# A nanobody against a barstar domain protein from Actinomycetes

The surface covered by this nanobody was a helical stretch of the target, carrying hydrophobic side chains and arginines, together with a nearby strand and loops. The target was a barstar (barnase inhibitor) domain-containing protein from Actinomycetes. All structures and effects on binding described here came from computation rather than laboratory tests.

Target sequence: MGTFQATGEGALVRGMKWRPVSGAIAEAAREPYLLRERDRDRYEKALNGAGFTVRHVDVSGLWSEREASLAVARALGFPDFYHGGWDGFFDLLVSEFQERPDRIAVCLTGADELAQRDLRLFVRTSWQLQGATETIASEGEGAWQLEFLYWGQDWRSLE

Starting nanobody: QVQLQESGGGLVQPGGSLRLSCAASGSLSSYNIMGWYRQTPGNQRELVATIYNEFLKNYADSLKGRFTISRENAENTVYLQMNSLKPEDTAIYYCKYIQFGSSGHDIDYWGQGTQVTVSS

Computed backbone of the complex, before any changes:
């Protein structure tokens, strides 16, 4: 599996450029972006200032991949007939952005609770969402952007 | 396609300590979870600890505080520091590597196990 990283060269559509999250949030250096809840208001303001539309989804109560894909899809405005599942998520992802091209940052709140409860589900979800980021960057040729940020109280493990 | 090399097991007296290590090699992915499981005769393998990156750690509740998992990402090596060992910790300890594939299917890799025996 390869990781695609947009270069930030000029967008093919109306001059828009891919914008690294680290340009708005210096602490977001490497994906997955694991960020502290106490900084969220400040970081969301920075994302808005960098031109990101911010969307929210609470993942603290999720127990399955179906629930995770559905929660994110609803934050992205997927049609009502979608009922979850990553295969269907990717089948619809590009067409949803084609209808409304945008630069979106999805903030997953309670992500530390999910990781503590089910680390396998958390890592697999973040892997799938990284794939979504790469898909949108590639299909939009830098004019579309979809980023995921993971908010938690304390990401560092206590011994 | 992933190979795991465990070491550090052995015989130790109650109250003693051991440090297990597990080095992963082969076709490794940056999206992985490594960890330790243990098994006694007649029972299923049970979770000891897992780790993602250097700091997202989960422990079996009964072992937290006595056992510490850590990871050296540059060499894809995980360690299990086991302190205050008790006879009930006697088991075969297995390293596990979970690889998340591009098709969305996880692949679980297991080491061959290392024996830990806690006995006077």
């Amino acid at each position: 599996m390869g990781t695609f990283q947009a270069t930030g060269e000029g967008a093919l559509v109306r001059g828009m450029k891919w914008r690294p999250v680290s340009g708005a949030i210096a602490e977001a250096a490497r994906e997955p972006y694991l960020l502290r809840e106490r900084d969220r208001d400040r970081y969301e303001k920075a994302l808005n200032g960098a031109g990101f539309t911010v969307r929210h989804v609470d993942v603290s109560g999720l127990w399955s991949e179906r629930e995770a894909s559905l929660a994110v899809a609803r934050a992205l405005g997927f049609p009502d007939f979608y009922h979850g599942g990553w295969d269907g998520f990717f089948d619809l992802l590009v067409s949803e952005f084609q209808e409304r091209p945008d630069r979106i940052a999805v903030c997953l709140t309670g992500a530390d609770e999910l990781a503590q409860r089910d680390l396998r589900l958390f890592v697999r979800t973040s892997w799938q969402l990284q794939g979504a980021t790469e898909t949108i960057a590639s299909e939009g040729e830098g004019a579309w952007q979809l980023e995921f940020l993971y908010w938690g109280q304390d990401w560092r493990s206590l011994e | 396609q992933v190979q795991l090399q465990e070491s550090g097991g052995g015989l130790v007296q109650p109250g003693g300590s051991l440090r297990l290590s597990c080095a992963a090699s082969g076709s490794l992915s940056s999206y992985n979870i490594m960890g330790w499981y243990r098994q006694t005769p007649g029972n299923q393998r049970e979770l000891v600890a897992t780790i993602y990156n250097e700091f997202l750690k989960n422990y079996a509740d009964s072992l937290k505080g006595r056992f510490t998992i850590s990871r050296e990402n540059a060499e894809n090596t995980v360690y299990l520091q086991m302190n205050s060992l008790k006879p009930e910790d006697t088991a075969i300890y297995y390293c596990k590597y979970i690889q998340f594939g591009s098709s969305g299917h996880d692949i679980d890799y297991w080491g061959q196990g290392t024996q830990v025996t806690v006995s006077s």

Residues are numbered sequentially along each chain, not by an antibody scheme. At the start, the binder's CDR1 lay against target residues Leu119, Arg120, Val123, Ser126 and Trp127. CDR2 extended toward the target's Leu34 and Trp155, while CDR3 met its Arg120, Val123 and Arg124. Each design was made from the running best and compared with it.

## G101L

The predicted outcome of G101L was a large gain in binding. In CDR3, Gly101 had only grazed the target's Trp127, whereas Leu101 formed a backbone hydrogen bond to the target's Arg124. The binder's Asn58 also gained a hydrogen bond to the backbone of target Gln116. Replacing flexible glycine may have steadied the loop. This design became the running best.

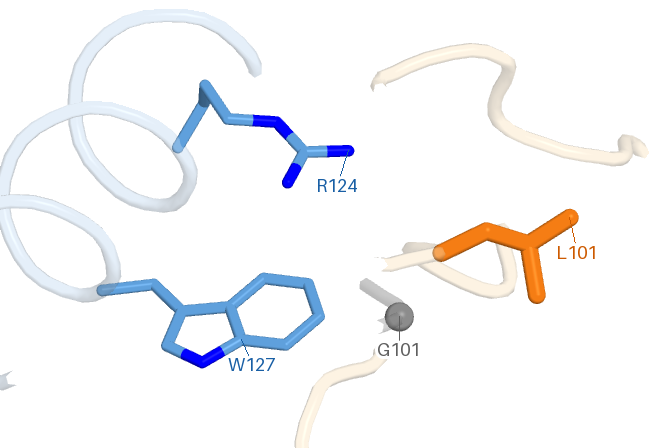
G101L beside target Arg124 and Trp127, with the old side chain in gray, the new one in orange and target residues in blue. Each close-up shows one of several predicted models, with close polar atoms joined by dashes; the text goes by what most predictions agree on, which may be fewer bonds.

## T50S+G104R

Introduced into the binder, T50S+G104R gave a predicted affinity that was about the same. CDR2 position 50 stayed at the margin of target Leu119, while Arg104 in CDR3 formed a salt bridge with target Asp87. Leu101 lost its backbone hydrogen bond, but Ser102 and Ser103 made their own to target Arg124, and Ser103 also bonded to Gln128. Gains and losses may have cancelled, and neither edit was kept.

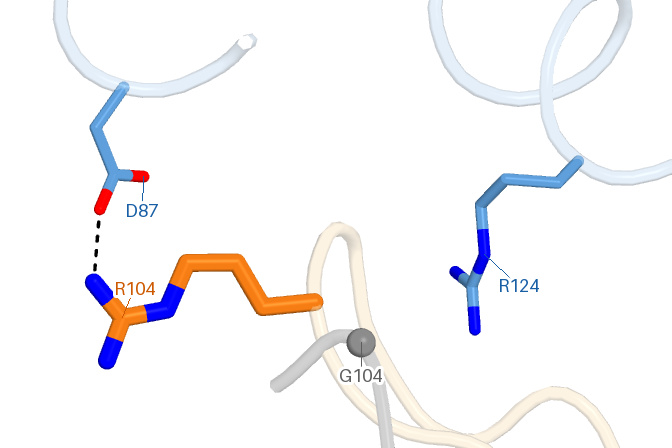
G104R with target Asp87 and Arg124.

## D108Q

In the D108Q variant, the modelled interaction with the target was greatly weakened. Asp108 in CDR3 had formed a salt bridge with target Arg120, which neutral glutamine hardly reached. A new backbone hydrogen bond from Gly104 to target Arg124 did not compensate, suggesting that the negative charge mattered. Aspartate stayed.

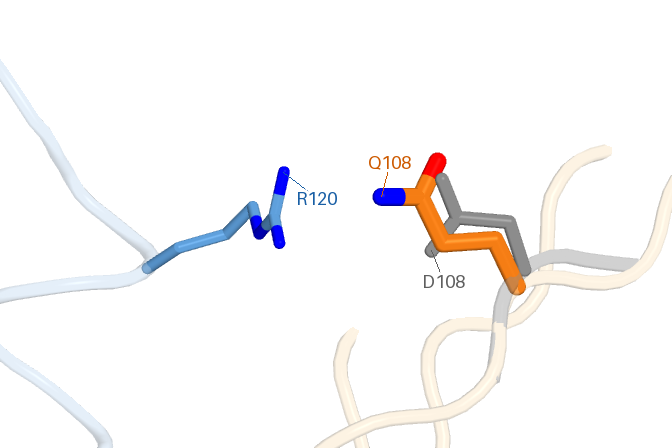
D108Q with target Arg120.

## L56W

It seemed that L56W left predicted affinity far lower. Leu56 in CDR2 had nestled among the target's Leu34, Leu119, Phe122, Trp155 and Ser157. Tryptophan lost Leu34, Phe122 and Ser157 and lay toward Asp112, Ala115 and Gln116 instead. The binder's Asn58 also lost its hydrogen bonds to the target backbone. The ring was probably too bulky for this hydrophobic site, and the edit was dropped.

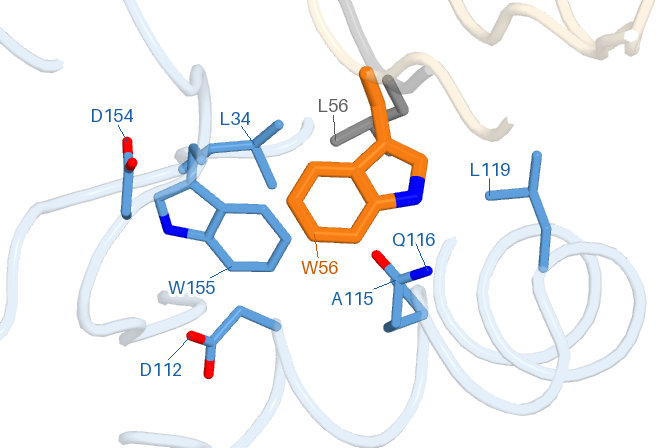
L56W among target Leu34, Asp112, Ala115, Gln116, Leu119 and Trp155.

## L101F+D106E

For L101F+D106E, the prediction was much weaker binding than the running best. Phe101 merely brushed target Trp127, without leucine's backbone hydrogen bond to Arg124, and Asn58 lost its bonds to the target backbone. Glu106, also in CDR3, retained aspartate's salt bridges with target Arg120 and Arg124. The loss could not be assigned to either edit alone, and both were discarded.

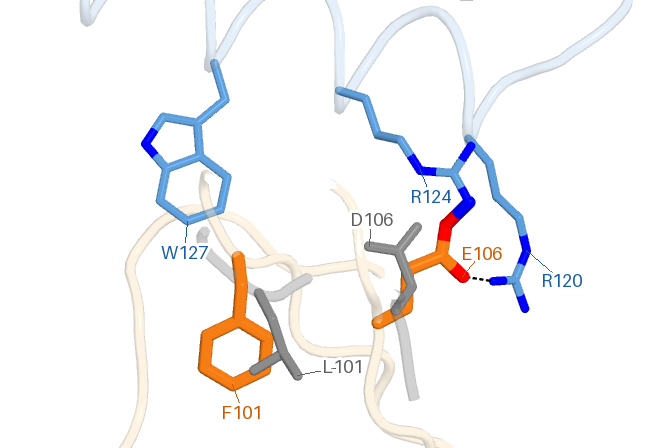
L101F+D106E with target Arg120, Arg124 and Trp127.

## N58V

Within the binder, the N58V change increased predicted affinity. Asn58 in CDR2 had hydrogen-bonded to the backbone of target Ala115 and Gln116. Valine gave up those bonds but still rested against Gln116, while the binder's Leu56 lost touch with target Leu34. The contacts did not explain the gain, though a small nonpolar group costs less to remove from water than an amide. N58V was carried forward.

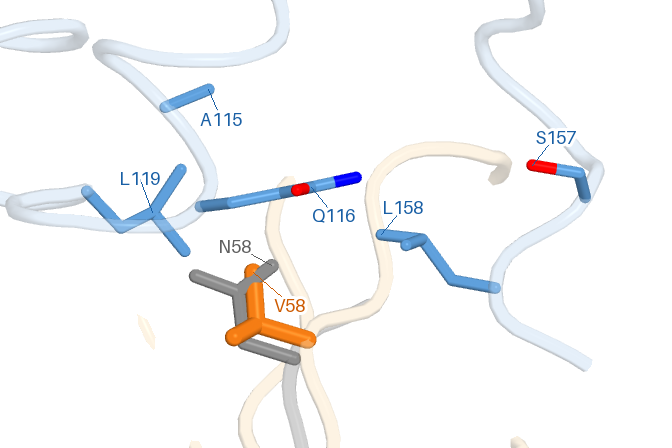
N58V near target Ala115, Gln116 and Leu119.

## L56H

The computed outcome of L56H was a large loss of binding. Histidine kept leucine's contacts with target Ala115, Leu119 and Trp155 but, like tryptophan, lost Phe122. The binder's Tyr52 picked up Phe122 and Pro32 without rescuing the design. A flat, polar ring seemed a poor substitute for a branched aliphatic chain, so leucine remained.

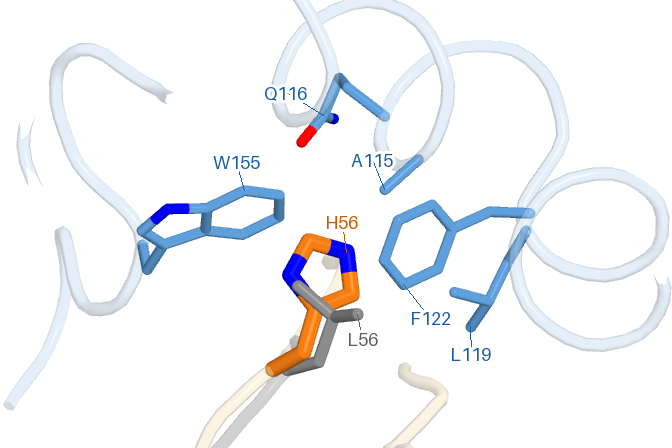
L56H among target Ala115, Leu119, Phe122 and Trp155.

## E54A

E54A gave a predicted affinity that was essentially conserved. Glu54 in CDR2 had no persistent contact with the target, and alanine only skimmed target Glu159. The binder's Tyr52 lost contact with target Leu119 at no evident net cost. The edit was not adopted.

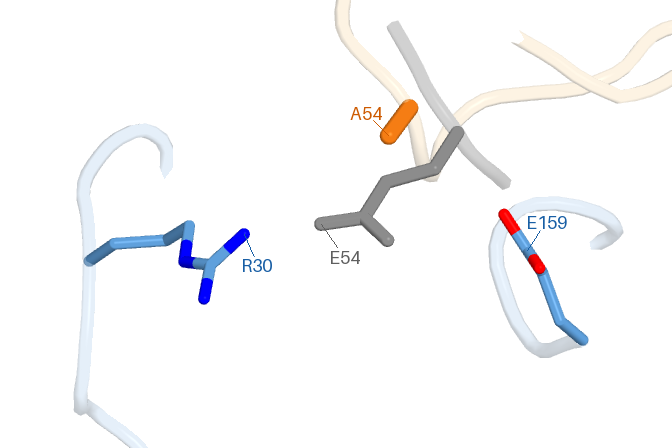
E54A near target Arg30 and Glu159.

## F55Y+L56I

In the F55Y+L56I variant, the modelled interaction was strengthened. Phe55 in CDR2 had no lasting contact in the running best, whereas tyrosine lay against target Arg30 and hydrogen-bonded to it. Ile56 held target Phe122 and reached Leu34, making less contact with Ala115, Leu119 and Trp155. The binder's Lys57 gained a backbone hydrogen bond to target Gln116. Either edit could have helped, and both entered the running best.

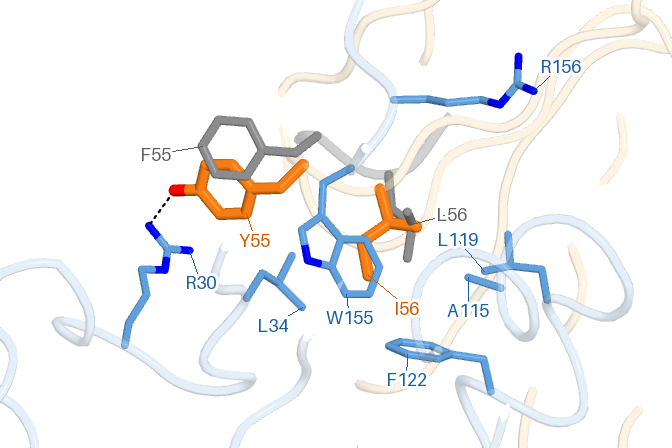
F55Y+L56I with target Arg30, Leu34, Leu119, Phe122 and Trp155.

## Y31V+Y55V

It appeared that Y31V+Y55V left predicted affinity higher. Val31 in CDR1 sat against target Trp127, as tyrosine had. Val55 exchanged the contacts with target Arg30 for one with Ser157, and Gly104 gained a backbone hydrogen bond to target Arg124. Neither aromatic ring seemed necessary, although the source of the gain was unresolved. Both valines were kept.

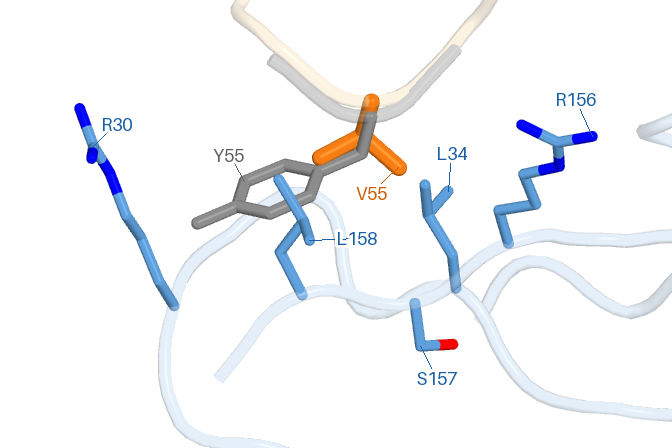
Y55V near target Arg30, Leu34 and Ser157.

## V55M

With V55M, predicted binding was about level with the running best. Methionine gave up valine's contact with target Ser157 and came only lightly against Leu34. The longer chain apparently found no pocket to fill, and valine stayed.

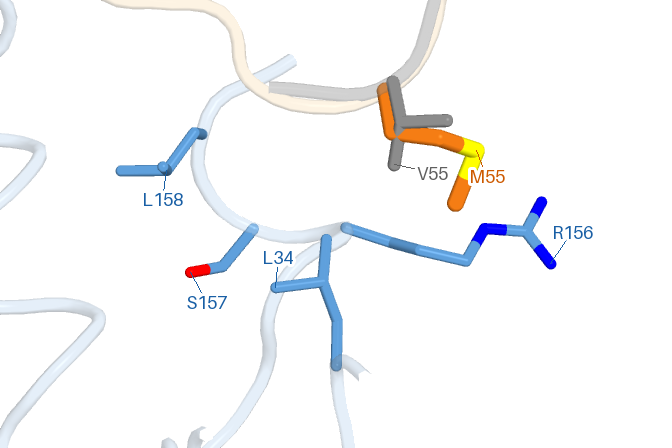
V55M near target Leu34 and Ser157.

## V55F+I98E

The V55F+I98E change did not appreciably alter predicted affinity. Phe55 traded target Ser157 for glancing contacts with Arg30, Leu34, Trp155 and Leu158. In CDR3, Glu98 lay against target Arg120 as isoleucine had and added a salt bridge, while Gly104 lost its backbone hydrogen bond. With Asp106 and Asp108 already pairing with that arginine, another acid may have had little to add. Neither edit was retained.

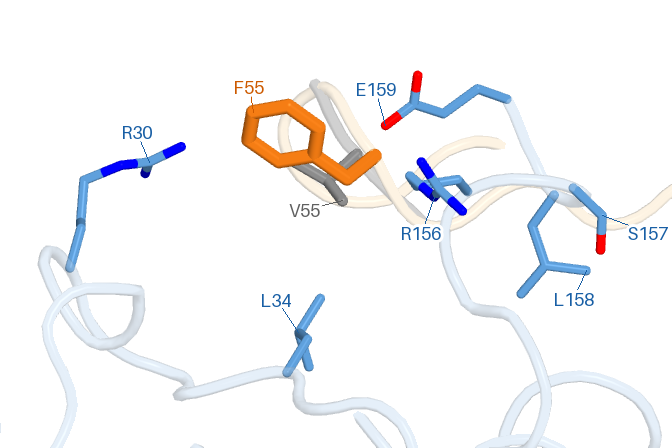
V55F near target Arg30, Leu34, Ser157 and Leu158.

## S102T

The predicted outcome of S102T was no real change in binding. Threonine, with its extra methyl group, made fuller contact with target Trp127 than serine had at this CDR3 position. That apparently contributed little, and serine remained.

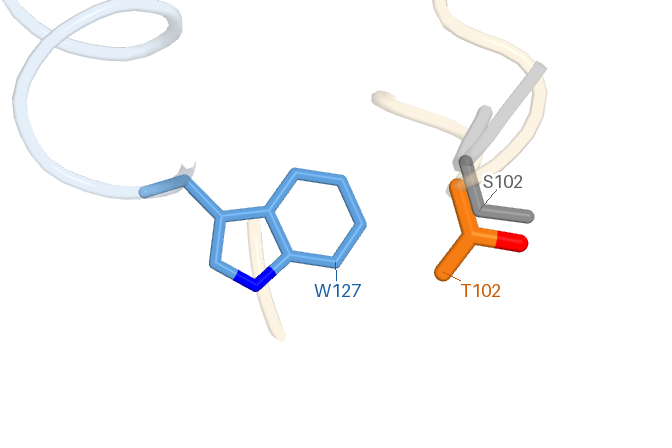
S102T beside target Trp127.

## F100H

Introduced into CDR3, F100H gave a predicted affinity that was severely compromised. Phe100 had spanned the target's Arg120, Val123, Arg124 and Trp127. Histidine kept only Val123 and Arg124, and neighbouring Leu101 lost its backbone hydrogen bond. The smaller, more polar ring probably covered this helical face less well. The edit was dropped.

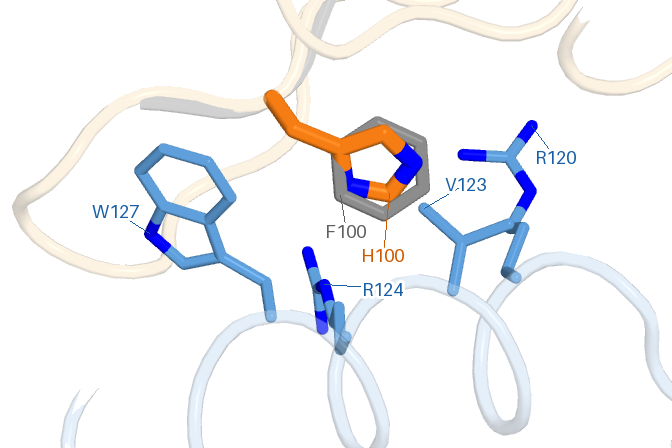
F100H against target Arg120, Val123, Arg124 and Trp127.

## F100Y+S102G

In the F100Y+S102G variant, the modelled interaction was weakened. Tyr100 retained target Val123, Arg124 and Trp127, but its contact with Arg120 became a hydrogen bond to that residue's backbone. Gly102, like serine, scarcely met Trp127. Burying a hydroxyl may have been costly, or glycine may have loosened the loop. Neither edit was kept.

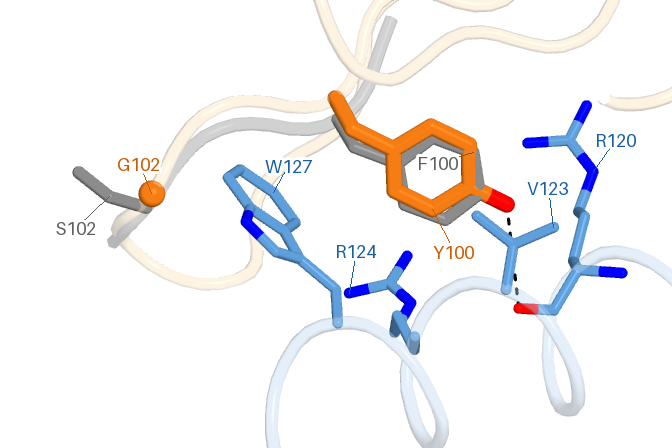
F100Y+S102G with target Arg120, Val123, Arg124 and Trp127.

## N53L+E54G

It seemed that N53L+E54G left predicted affinity about where it was. Leu53 in CDR2 settled against target Pro32, which asparagine had only approached, while position 54 still had no regular partner. This part of the loop appeared peripheral, and the running best stood.

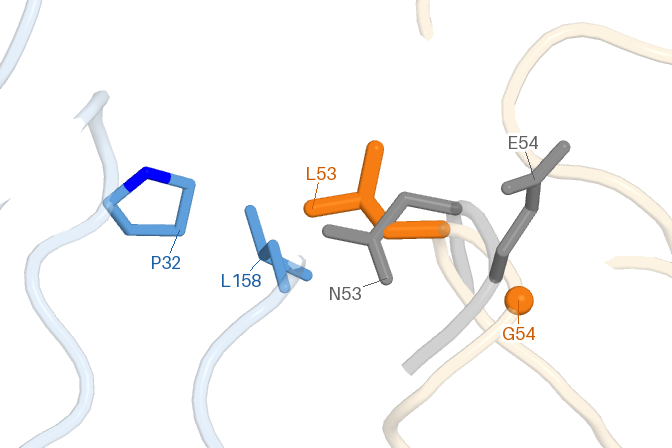
N53L+E54G near target Pro32 and Leu158.

## G104M

For G104M, the prediction was weaker binding than the running best. Methionine made only faint contact with target Gln128, and the backbone hydrogen bonds from positions 104 and 101 to target Arg124 disappeared. The earlier Arg104 design had also lost the Leu101 bond but formed replacements, which may explain why it fared better. Glycine stayed.

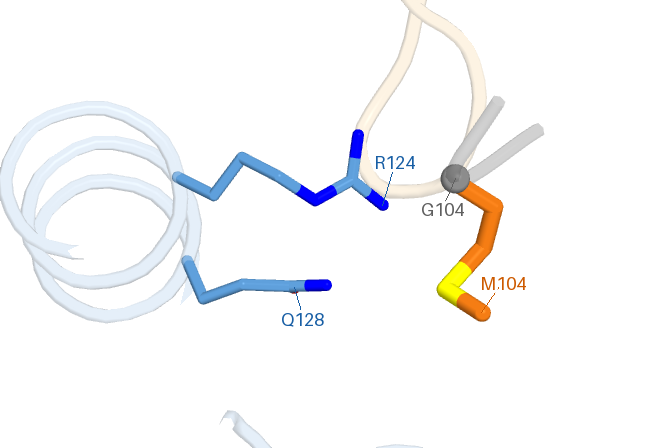
G104M with target Arg124 and Gln128.

## L101Y+S102G

The L101Y+S102G change left predicted affinity essentially unaltered. Tyr101 preserved the backbone hydrogen bond to target Arg124, and Gly102 remained at the fringe of Trp127. The binder's Lys64 came near the like-charged target Arg156. Position 101 could evidently hold a ring, and the tolerance of S102G here hinted that F100Y had caused the earlier loss. These edits were not adopted.

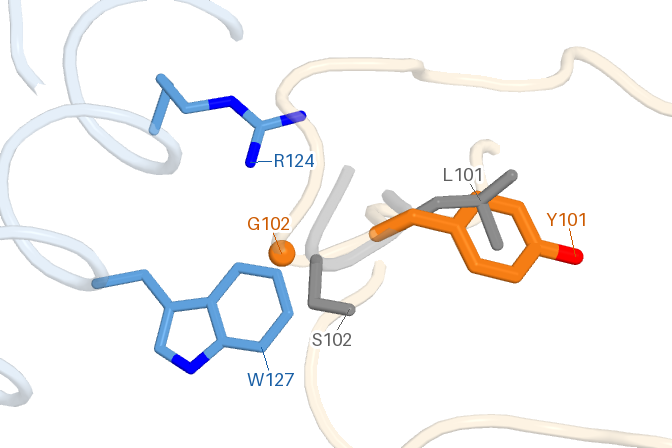
L101Y+S102G with target Arg124 and Trp127.

## The best design

The best design overall came from the Y31V+Y55V step and differed from the start by Y31V+F55V+L56I+N58V+G101L. It was predicted to bind far better than the starting nanobody, with a confidently modelled interface.

Final nanobody: QVQLQESGGGLVQPGGSLRLSCAASGSLSSVNIMGWYRQTPGNQRELVATIYNEVIKVYADSLKGRFTISRENAENTVYLQMNSLKPEDTAIYYCKYIQFLSSGHDIDYWGQGTQVTVSS

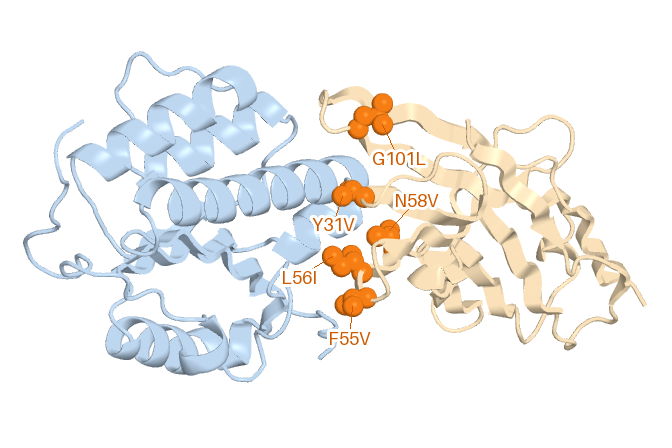
The whole final complex, with the target in pale blue, the binder in pale orange and side chains that differ from the start as orange spheres.

## What this target wants from a binder

The predictions favored a CDR3 that combined hydrophobic cover with negative charge. Phe100 covered the target helix from Arg120 to Trp127, Asp108 paired with target Arg120, and Asp106 paired with both Arg120 and Arg124. Leucine was strongly preferred to glycine at binder position 101, and Leu101 and Gly104 formed backbone hydrogen bonds to target Arg124.

In CDR2, the predictions favored leucine or isoleucine at 56, facing the target's Leu34, Leu119, Phe122 and Trp155, and valine at 58 beside target Gln116. Valine sufficed at binder position 31, against target Trp127. Binder positions 53 to 55 and 102 were comparatively tolerant, and added contacts did not by themselves improve predicted binding.

The predictions argued against tryptophan or histidine at binder position 56, histidine and probably tyrosine at 100, methionine at 104, the L101F+D106E combination, and removing the negative charge at 108.